The target was protein ENX40_02980, with the sequence: MSEQGFTEEEKQYLLRVARESIEATLDGKEYSPPQPPSERLLEKHGVFVTLTINGELRGCIGYLEPLKPLVYAVIDNAVNAAFEDPRFPPLQRNELSKIKIEISILSNPEEIHPHSPEELLKQLKPGVHGLIIRKGWAVATFLPQVWDELPTHEQFLANLCVKAGLYPDEWREPGMRFFIYTVEKFEEEK

The starting design was a minibinder of 66 residues: MKREKVKQFGNVLFRLKEPENDEEARAYREILRKMEKAKNAEEAFKIYEEYSKKYPDLLRVQYYAR

Predicted starting complex, target first:
């Protein structure tokens, strides 16, 4: 994560690219983004693209790792959130005017090593941290905005465990790995 | 609209893009064969780690987070 946020021009560029890539896909066309306004947008970042319709989740796909330049990561995840999120059917053209696009740019996740459940609770900051849990085959993440719906540590951690296919209290047991990250989030003003 | 091949383990999605050249086509066939045999996310992540540095656009790992 940079120590300064992205500029308004950079944010509007990324939101534009996300929407244009979805529209191009509906049209059956390849999409080439316009020249980015800064070299920062060519740096590698984890990123999630979230689509909502009337405040309800319509798709949310992302990369946790900073594997490709941010512009292209946004394109990939916008298209996949719209058409290839397994929870939803592919976006239809009549939904295009109804979606609201939100982009969450991730800091590099940092593994934390709490020595007890109590220490985990001290290290995990509601409203600030996204969390990745991993135990064996199970992996799941919640973005920081999920704290708005699950505001207590217990609610957040229990639901994240369930999302990973684990028992709700599994976060109290040994063997789970925890990674925290922060996001810079911005959305269309529709 | 072209569909990518997807192998899913819970909320983790491994996506395999159609190759654009002969080098990618060889890697694609290797990855496809290995991923079809992967029984769990750990095996899939090992395949991902093997190919992702050289072919970052070909095999990608994504998540749904909400």
């Amino acid at each position: 994560m940079s120590e300064q946020g992205f500029t308004e021009e950079e944010k509007q560029y990324l939101l534009r690219v996300a929407r244009e890539s979805i529209e191009a896909t509906l049209d059956g066309k390849e999409y080439s983004p316009p020249q980015p306004p800064s070299e920062r947008l060519l740096e590698k970042h984890g990123v999630f693209v979230t689509l909502t319709i009337n405040g309800e989740l319509r798709g949310c796909i992302g990369y946790l790792e900073p594997l490709k330049p941010l512009v292209y990561a946004v394109i990939d995840n916008a298209v996949n959130a719209a058409f290839e999120d397994p929870r939803f059917p592919p976006l239809q053209r009549n939904e295009l005017s109804k979606i609201k696009i939100e982009i969450s740019i991730l800091s590099n996740p940092e593994e934390i090593h709490p020595h007890s459940p109590e220490e985990l609770l001290k290290q995990l900051k509601p409203g600030v941290h996204g969390l990745i849990i991993r135990k064996g085959w199970a992996v799941a993440t919640f973005l920081p905005q999920v704290w708005d719906e699950l505001p207590t540590h217990e609610q957040f951690l229990a639901n994240l465990c369930v999302k990973a296919g684990l028992y709700p209290d599994e976060w109290r047991e040994p063997g789970m790995r925890f990674f925290i990250y922060t996001v810079e989030k911005f959305e269309e003003e529709k | 609209m072209k569909r990518e091949k997807v192998k899913q383990f819970g909320n983790v999605l491994f996506r395999l893009k159609e190759p654009e050249n002969d080098e990618e086509a060889r890697a694609y066939r290797e990855i496809l064969r290995k991923m079809e045999k992967a029984k769990n996310a750990e095996e899939a992540f090992k395949i991902y780690e093997e190919y992702s540095k050289k072919y970052p656009d070909l095999l990608r790992v994504q998540y749904y987070a909400r």

The site centred on a target strand running from C60 to Y63, which the binder's third strand joined through a backbone hydrogen bond. Around it, the target presented nonpolar side chains (F48, P86, W137, L143), a polar helical face (D76, N77, N80, E84) and the basic residues K68, R87 and K163. Every structure and every effect on binding described here was computed, and none was measured.

The first variant combined R15N and N40L. In the starting design, which served as the parent, R15 on the binder's second strand lay against target N80 and E84, forming a salt bridge with E84 and a hydrogen bond to its backbone. Binder loop residue N40 had no lasting contact with the target. Predicted affinity was essentially unchanged, and the parent was kept. N15 only grazed target N80, binder R3 gained a hydrogen bond to that residue, and binder M1 left target T25 and F83. The salt bridge seemed dispensable, as exposed ion pairs often are when water competes for both partners.

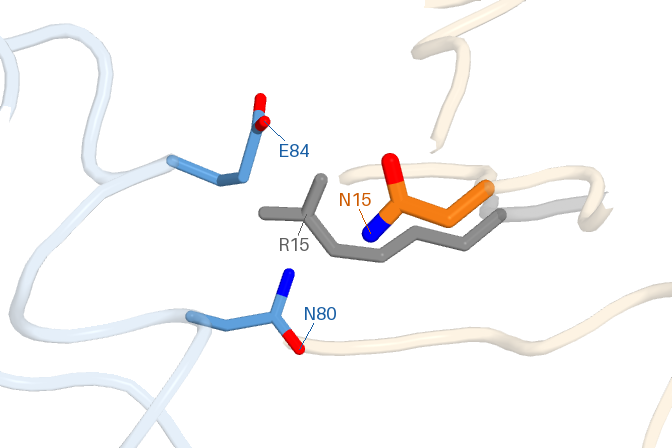
R15N beside target N80 and E84, with the old side chain in gray, the new one in orange and target residues in blue. Dashes in these pictures mark polar contacts in a single prediction; only those that persist from model to model count as bonds in the text.

The next variant paired N40L with N11F. From a binder loop, N11 had hydrogen bonded to the backbone of target V139 and K163 and rested against A140 and K163. The modelled interaction got much weaker, and the binder could not be placed reliably. Because N40L had been tolerated alongside R15N, suspicion fell on N11F: a phenyl ring is bulkier than an amide and cannot replace its hydrogen bonds.

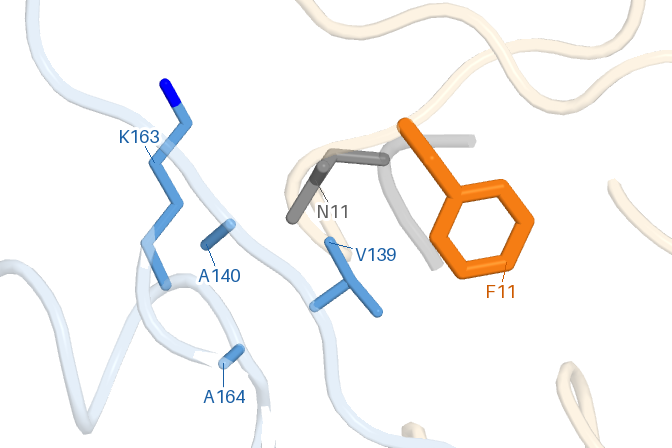
N11F with target V139, A140, K163 and A164.

L13I altered a residue on the binder's second strand that touched target P86. The substitution was predicted to be tolerated, without a gain, and was not kept. Isoleucine still met P86, suggesting that either branched shape could cover the proline ring. Elsewhere, binder R15 gained a hydrogen bond to target N80 and stopped packing against E84, while binder M1 lost its contacts.

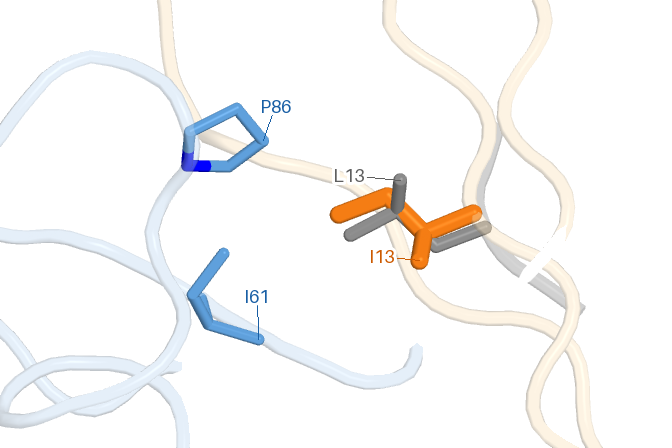
L13I near target I61 and P86.

Q62R replaced a glutamine on the binder's third strand that lay across target I61 and Y63 and hydrogen bonded to N77 and N80. This variant was expected to be a far weaker binder. No dependable bound structure emerged, but a likely explanation was that the neutral amide, which both donates and accepts hydrogen bonds, fitted the target asparagines in a way that the longer, charged arginine could not.

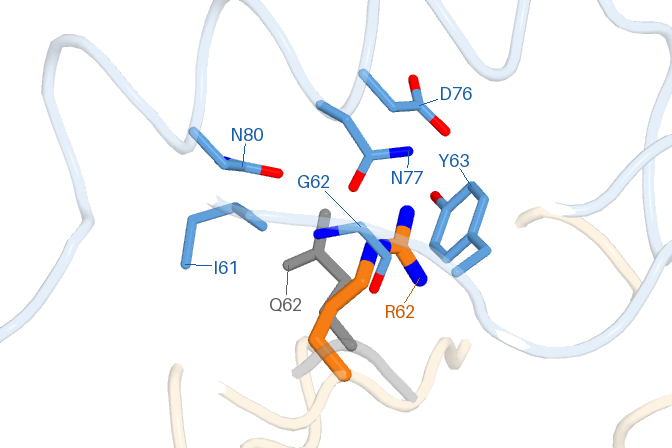
Q62R, with the variant superimposed on the parent's pose, among target I61, G62, Y63, D76, N77 and N80.

In the binder's C-terminal tail, Y64R exchanged a tyrosine that leaned on target P86 and R87 while its backbone hydrogen bonded to K163. Predicted affinity stayed about level, so the parent remained. Arginine kept the backbone bond and the contact with R87, but lost P86 and brought a positive charge close to that of R87. That this cost so little suggested that the tyrosine ring had contributed little overall.

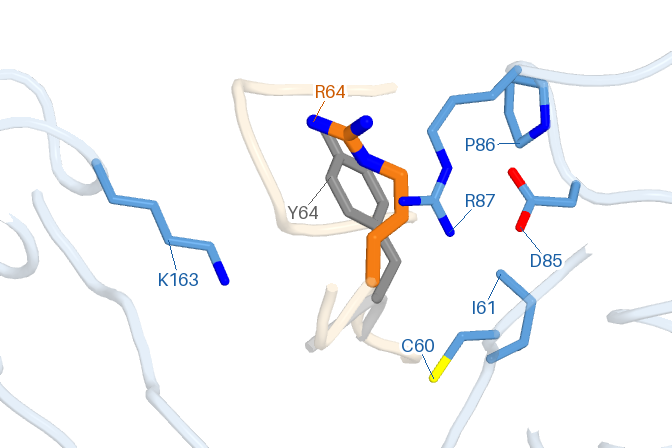
Y64R with target C60, I61, D85, P86, R87 and K163.

R3H and N11F were then tried together. Near the binder's N terminus, R3 had hydrogen bonded to the backbone of target F83, while N11 had bonded to that of V139 and K163. The pair was predicted to be severely damaging, and the binder's position became uncertain. N11F was not isolated, but it was common to two large losses with different partners, which pointed to the asparagine's hydrogen bonds as important.

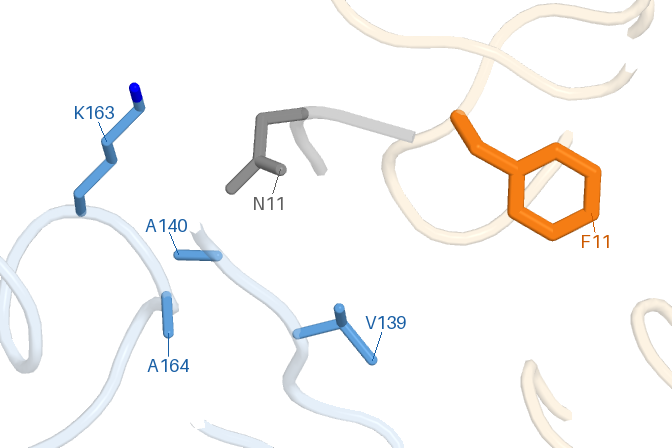
N11F, with the variant overlaid on the parent's pose, beside target V139, A140, K163 and A164.

Y63S removed a ring from the binder's third strand. This tyrosine had packed against target F48 and L64, and its backbone had paired with target G62. The variant was predicted to bind worse and gave no trustworthy arrangement to inspect. Serine could in principle make the same backbone bond, so the loss probably came from the missing ring, which covered nonpolar surface and may have steadied the strand pairing.

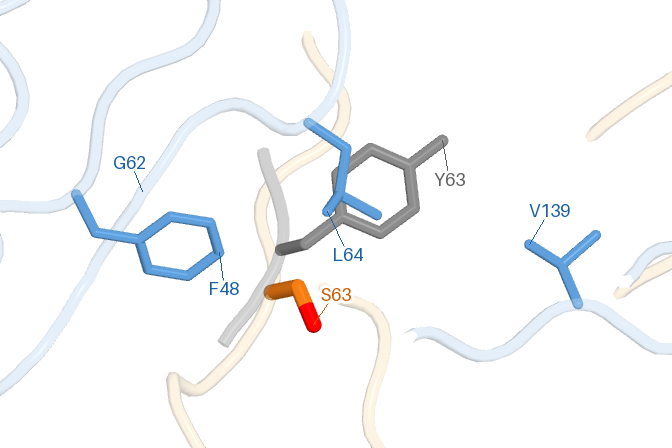
Y63S near target F48, G62, L64 and V139.

R66Y changed the binder's C-terminal residue, which had touched target T50 and C60 and hydrogen bonded through its backbone to R87. The modelled interaction was about as strong as before, and the substitution was set aside. Tyrosine lay against target L57 and C60, binder A65 gained a backbone bond with C60, and binder R15 stopped packing against target E84. The tail appeared to have traded one set of contacts for another of similar value.

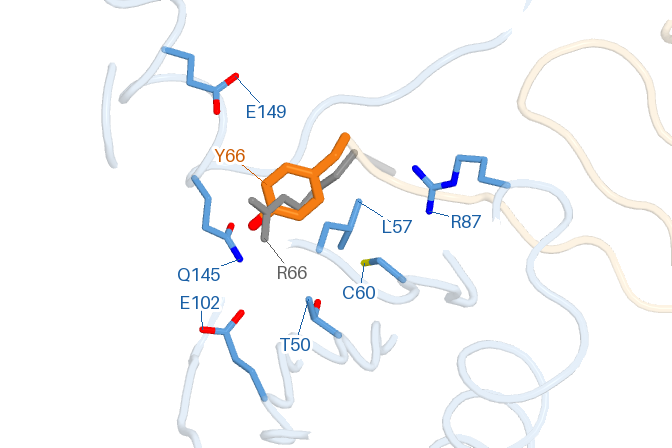
R66Y with target T50, L57, C60, R87, E102, Q145 and E149.

On the binder's first strand, Q8L replaced a glutamine that rested on target P86. Predicted affinity hardly moved, and the starting design remained the parent. Leucine kept the proline contact; binder L13 reached target I61, while binder R15 lost its packing against target E84. The contact with P86 apparently neither needed the amide nor profited from a more hydrophobic side chain.

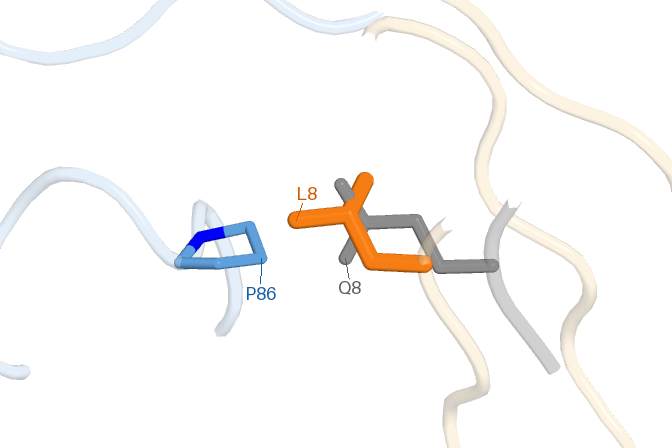
Q8L beside target P86.

Another variant introduced N40T and Y64T. Binder N40 had made no persistent target contact, whereas Y64 had lain on target P86 and R87 and bonded to K163 through its backbone. Predicted affinity increased greatly, and this variant became the parent, carrying both threonines forward. T64 touched R87 and hydrogen bonded to K163 through its side chain. Binder A65 gained a backbone pairing with target L143, the backbone of binder R66 bonded to target K163, and binder K46 met target W137. A small hydroxyl-bearing residue at 64 plausibly let the tail settle more favorably. T40 still made no regular contact, making Y64T the likelier cause, though the two substitutions were not separated.

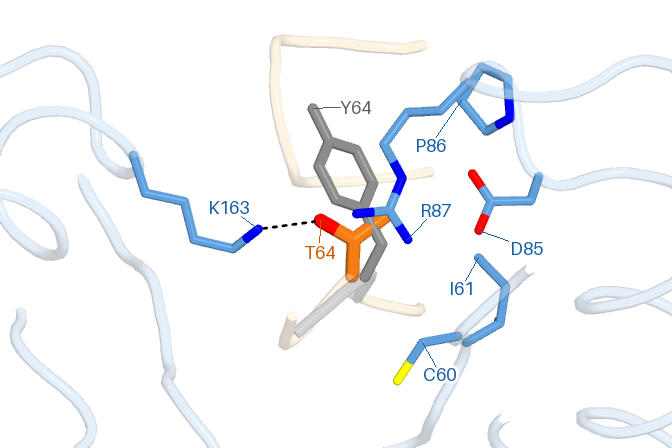
Y64T among target C60, I61, D85, P86, R87 and K163.

F45Y and R66K were made on this new parent. F45, in the binder's second helix, had touched target W137 and V139. Binder R66 had stretched across target T50, L57, C60, L143 and V146, with a salt bridge to E102 and backbone hydrogen bonds to R87 and K163. The modelled interaction got weaker. Y45 had no stable contact, and K66 packed only against target Q145. The backbone of binder A65 gained bonds to target C60 and R87, but binder N11 lost its hydrogen bonds and its contact with target A140. Lysine may have lacked arginine's reach and flat packing surface, or the added hydroxyl at 45 may have suited a nonpolar patch poorly; either could have shifted the binder.

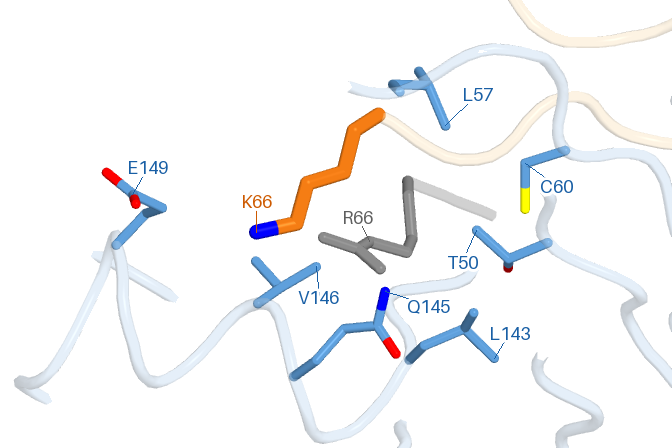
R66K with target T50, L57, C60, L143, Q145, V146 and E149.

R3Y was tested alone, at a binder loop position that had no consistent target contact in this parent. The variant was expected to be a weaker binder and was dropped. Tyrosine merely brushed target E84, and the contacts did not explain the decline.

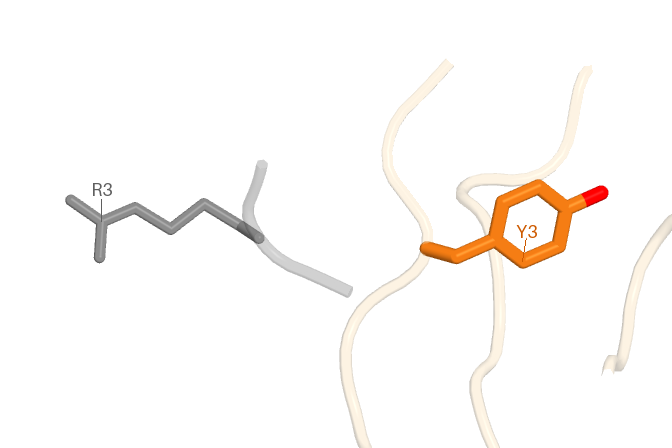
R3Y, with the parent superimposed on the variant's pose and no target residue near enough to be drawn.

A65M lengthened a residue in the binder's tail that sat against target F48 and L143 and paired with the backbone of L143. Predicted affinity decreased. Methionine kept both packing partners and added target C60 and T141, but its backbone now bonded to C60 and R87 instead of L143. Binder N11 again lost its hydrogen bonds to target V139 and K163, along with its contact with A140. The larger side chain seemed to gain local packing by displacing the tail and disturbing a more valuable anchor.

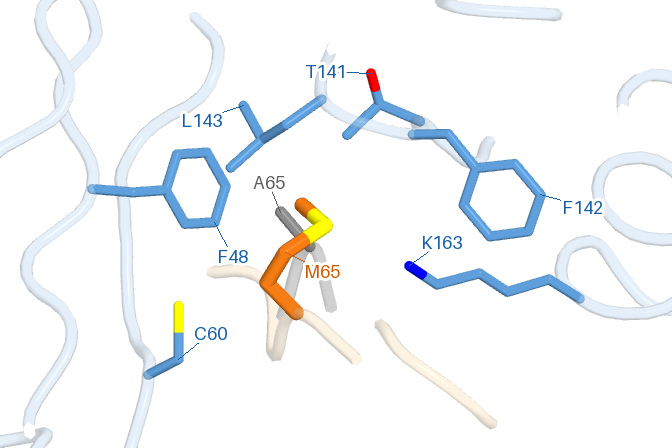
A65M among target F48, C60, T141, F142, L143 and K163.

R15F returned to the binder's second strand, where arginine touched target N80 and held E84 by a salt bridge and a hydrogen bond to its backbone. The substitution was predicted to be advantageous and passed into the parent. Phenylalanine gave up the polar bonds and lay against both N80 and E84. Since the short asparagine had brought no gain here, the benefit probably came from the ring covering these side chains more than from removing the charge. Even polar residues offer carbon atoms and flat faces for packing.

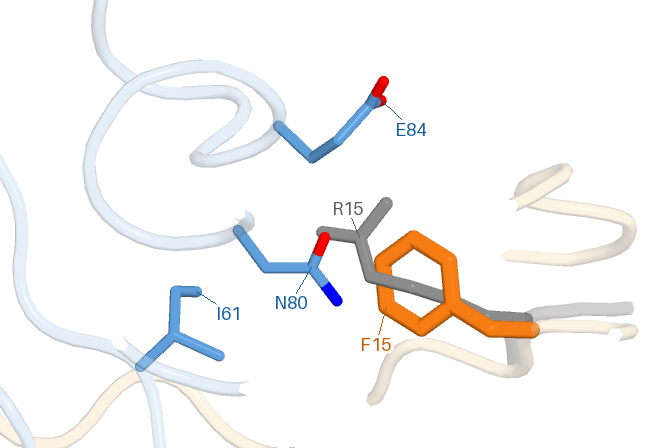
R15F near target I61, N80 and E84.

R60T shortened an arginine on the binder's third strand. It had packed against and hydrogen bonded to target Y63 and formed a salt bridge with D76, while lying near the positive charge of K68. This variant was predicted to bind better and became the parent in turn. Threonine retained only the packing against target Y63. Binder R3 now approached target K68 and bonded through its backbone to N80, and binder Q62 added contact with target G62, while binder F45 and R66 lost target V139 and V146, respectively. Threonine's preference for strands may have helped. So may relief of repulsion at position 60, although R3 then sat near the same lysine.

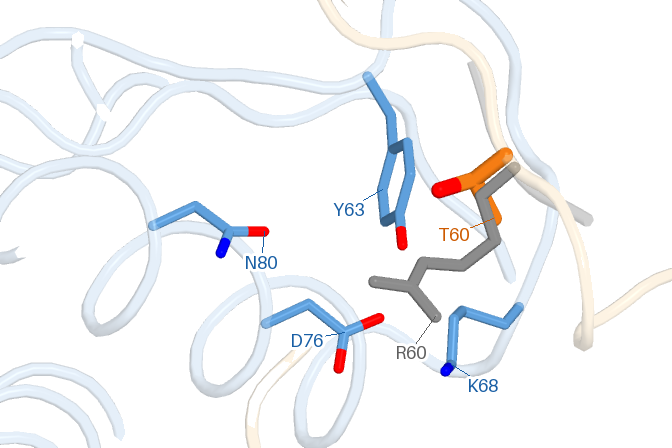
R60T with target Y63, K68, D76 and N80.

N11F was next combined with T64Q. Both original binder residues had engaged target K163: N11 bonded to its backbone and that of V139, while T64 hydrogen bonded to the lysine and touched target R87. Predicted affinity decreased sharply, leaving no reliable model of the complex. This matched the other variants containing N11F, so little could be inferred about glutamine at 64.

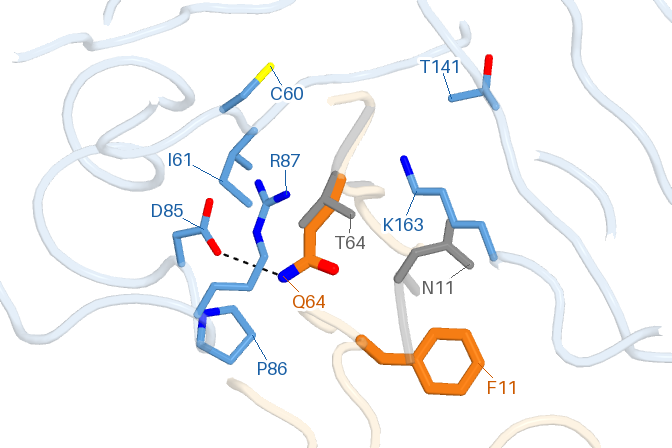
T64Q and N11F with target C60, I61, D85, P86, R87, T141 and K163.

R3Y and T60I formed another pair. In this parent, binder R3 lay against target D76 in a salt bridge, close to K68, with its backbone bonded to N80; binder T60 touched target Y63. The variant was expected to bind about as well as the parent, which was retained. Y3 hydrogen bonded to target K68 and packed against D76, and I60 kept the contact with target Y63. Isoleucine, beta-branched like threonine, may have served equally well in the strand. Tyrosine now had partners that it had lacked when tried alone, though opposing effects of the two substitutions could not be excluded.

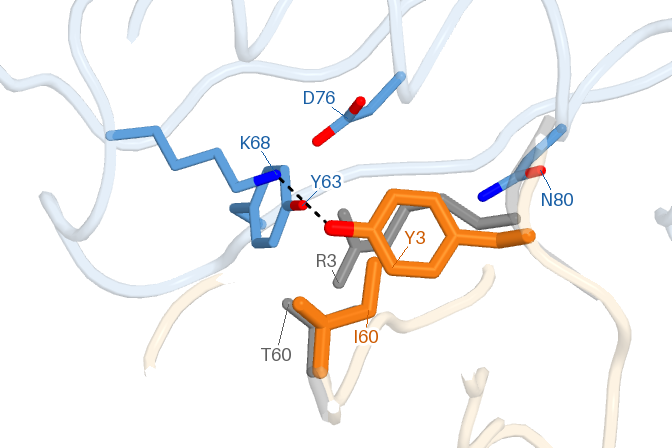
R3Y and T60I beside target Y63, K68, D76 and N80.

Q8M was paired with T64W. Binder Q8 had rested on target P86, and T64 had touched target R87 and hydrogen bonded to K163. The combination was predicted to be damaging. M8 still met P86, and W64 spread over P86, R87 and K163, bonding to the lysine through its backbone. Binder N11 and R66, however, each lost a hydrogen bond to target K163. Given the earlier tolerance of leucine at 8, the likelier cause was tryptophan, which removed the hydroxyl and may have crowded the groups around K163.

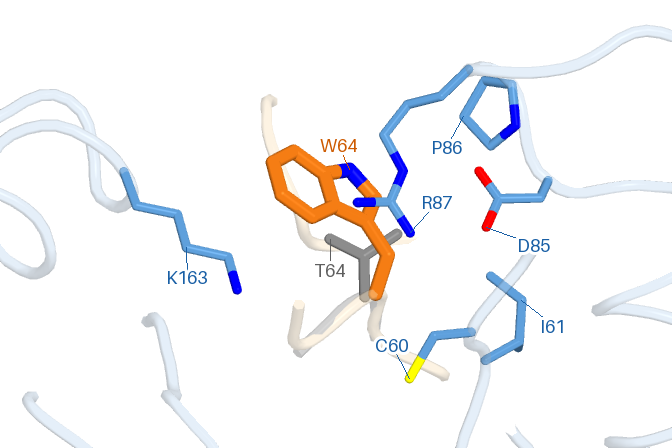
T64W among target C60, I61, D85, P86, R87 and K163.

The best design overall carried R15F, N40T, R60T and Y64T, and was expected to be a far stronger binder than the starting design, with a confidently modelled interface. Its sequence was: MKREKVKQFGNVLFFLKEPENDEEARAYREILRKMEKAKTAEEAFKIYEEYSKKYPDLLTVQYTAR

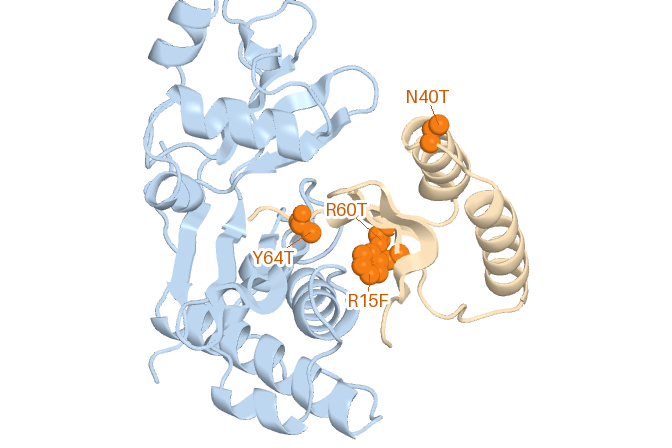
The final complex, with the target in pale blue, the binder in pale orange and the side chains of F15, T40, T60 and T64 as orange spheres.

The predictions favored a binder that paired its third strand with target G62 and made well-placed hydrogen bonds around target K163. On that strand, they favored glutamine at 62, facing target N77 and N80, and tyrosine at 63, covering target F48 and L64. Around K163, the best arrangement had asparagine at binder position 11, threonine at 64 (introduced together with T40) and a small alanine at 65 against target F48 and L143. Arginine at 66 spanned a broad patch, although tyrosine had been tolerated there in the starting design.

Toward the target's polar helical face, the predictions preferred an aromatic ring at binder position 15 and a compact, beta-branched residue at 60 over salt-bridging arginines. Binder positions 8 and 13 accepted aliphatic replacements against target P86 without gain. The changes to avoid were phenylalanine at 11, arginine at 62, serine at 63 and methionine at 65, with less certain warnings against tryptophan at 64, the F45Y and R66K pair, and tyrosine at 3, whose effect varied with context. Extra bulk in the tail added contacts, but whenever binder N11 also lost its bond to the target backbone, predicted affinity fell.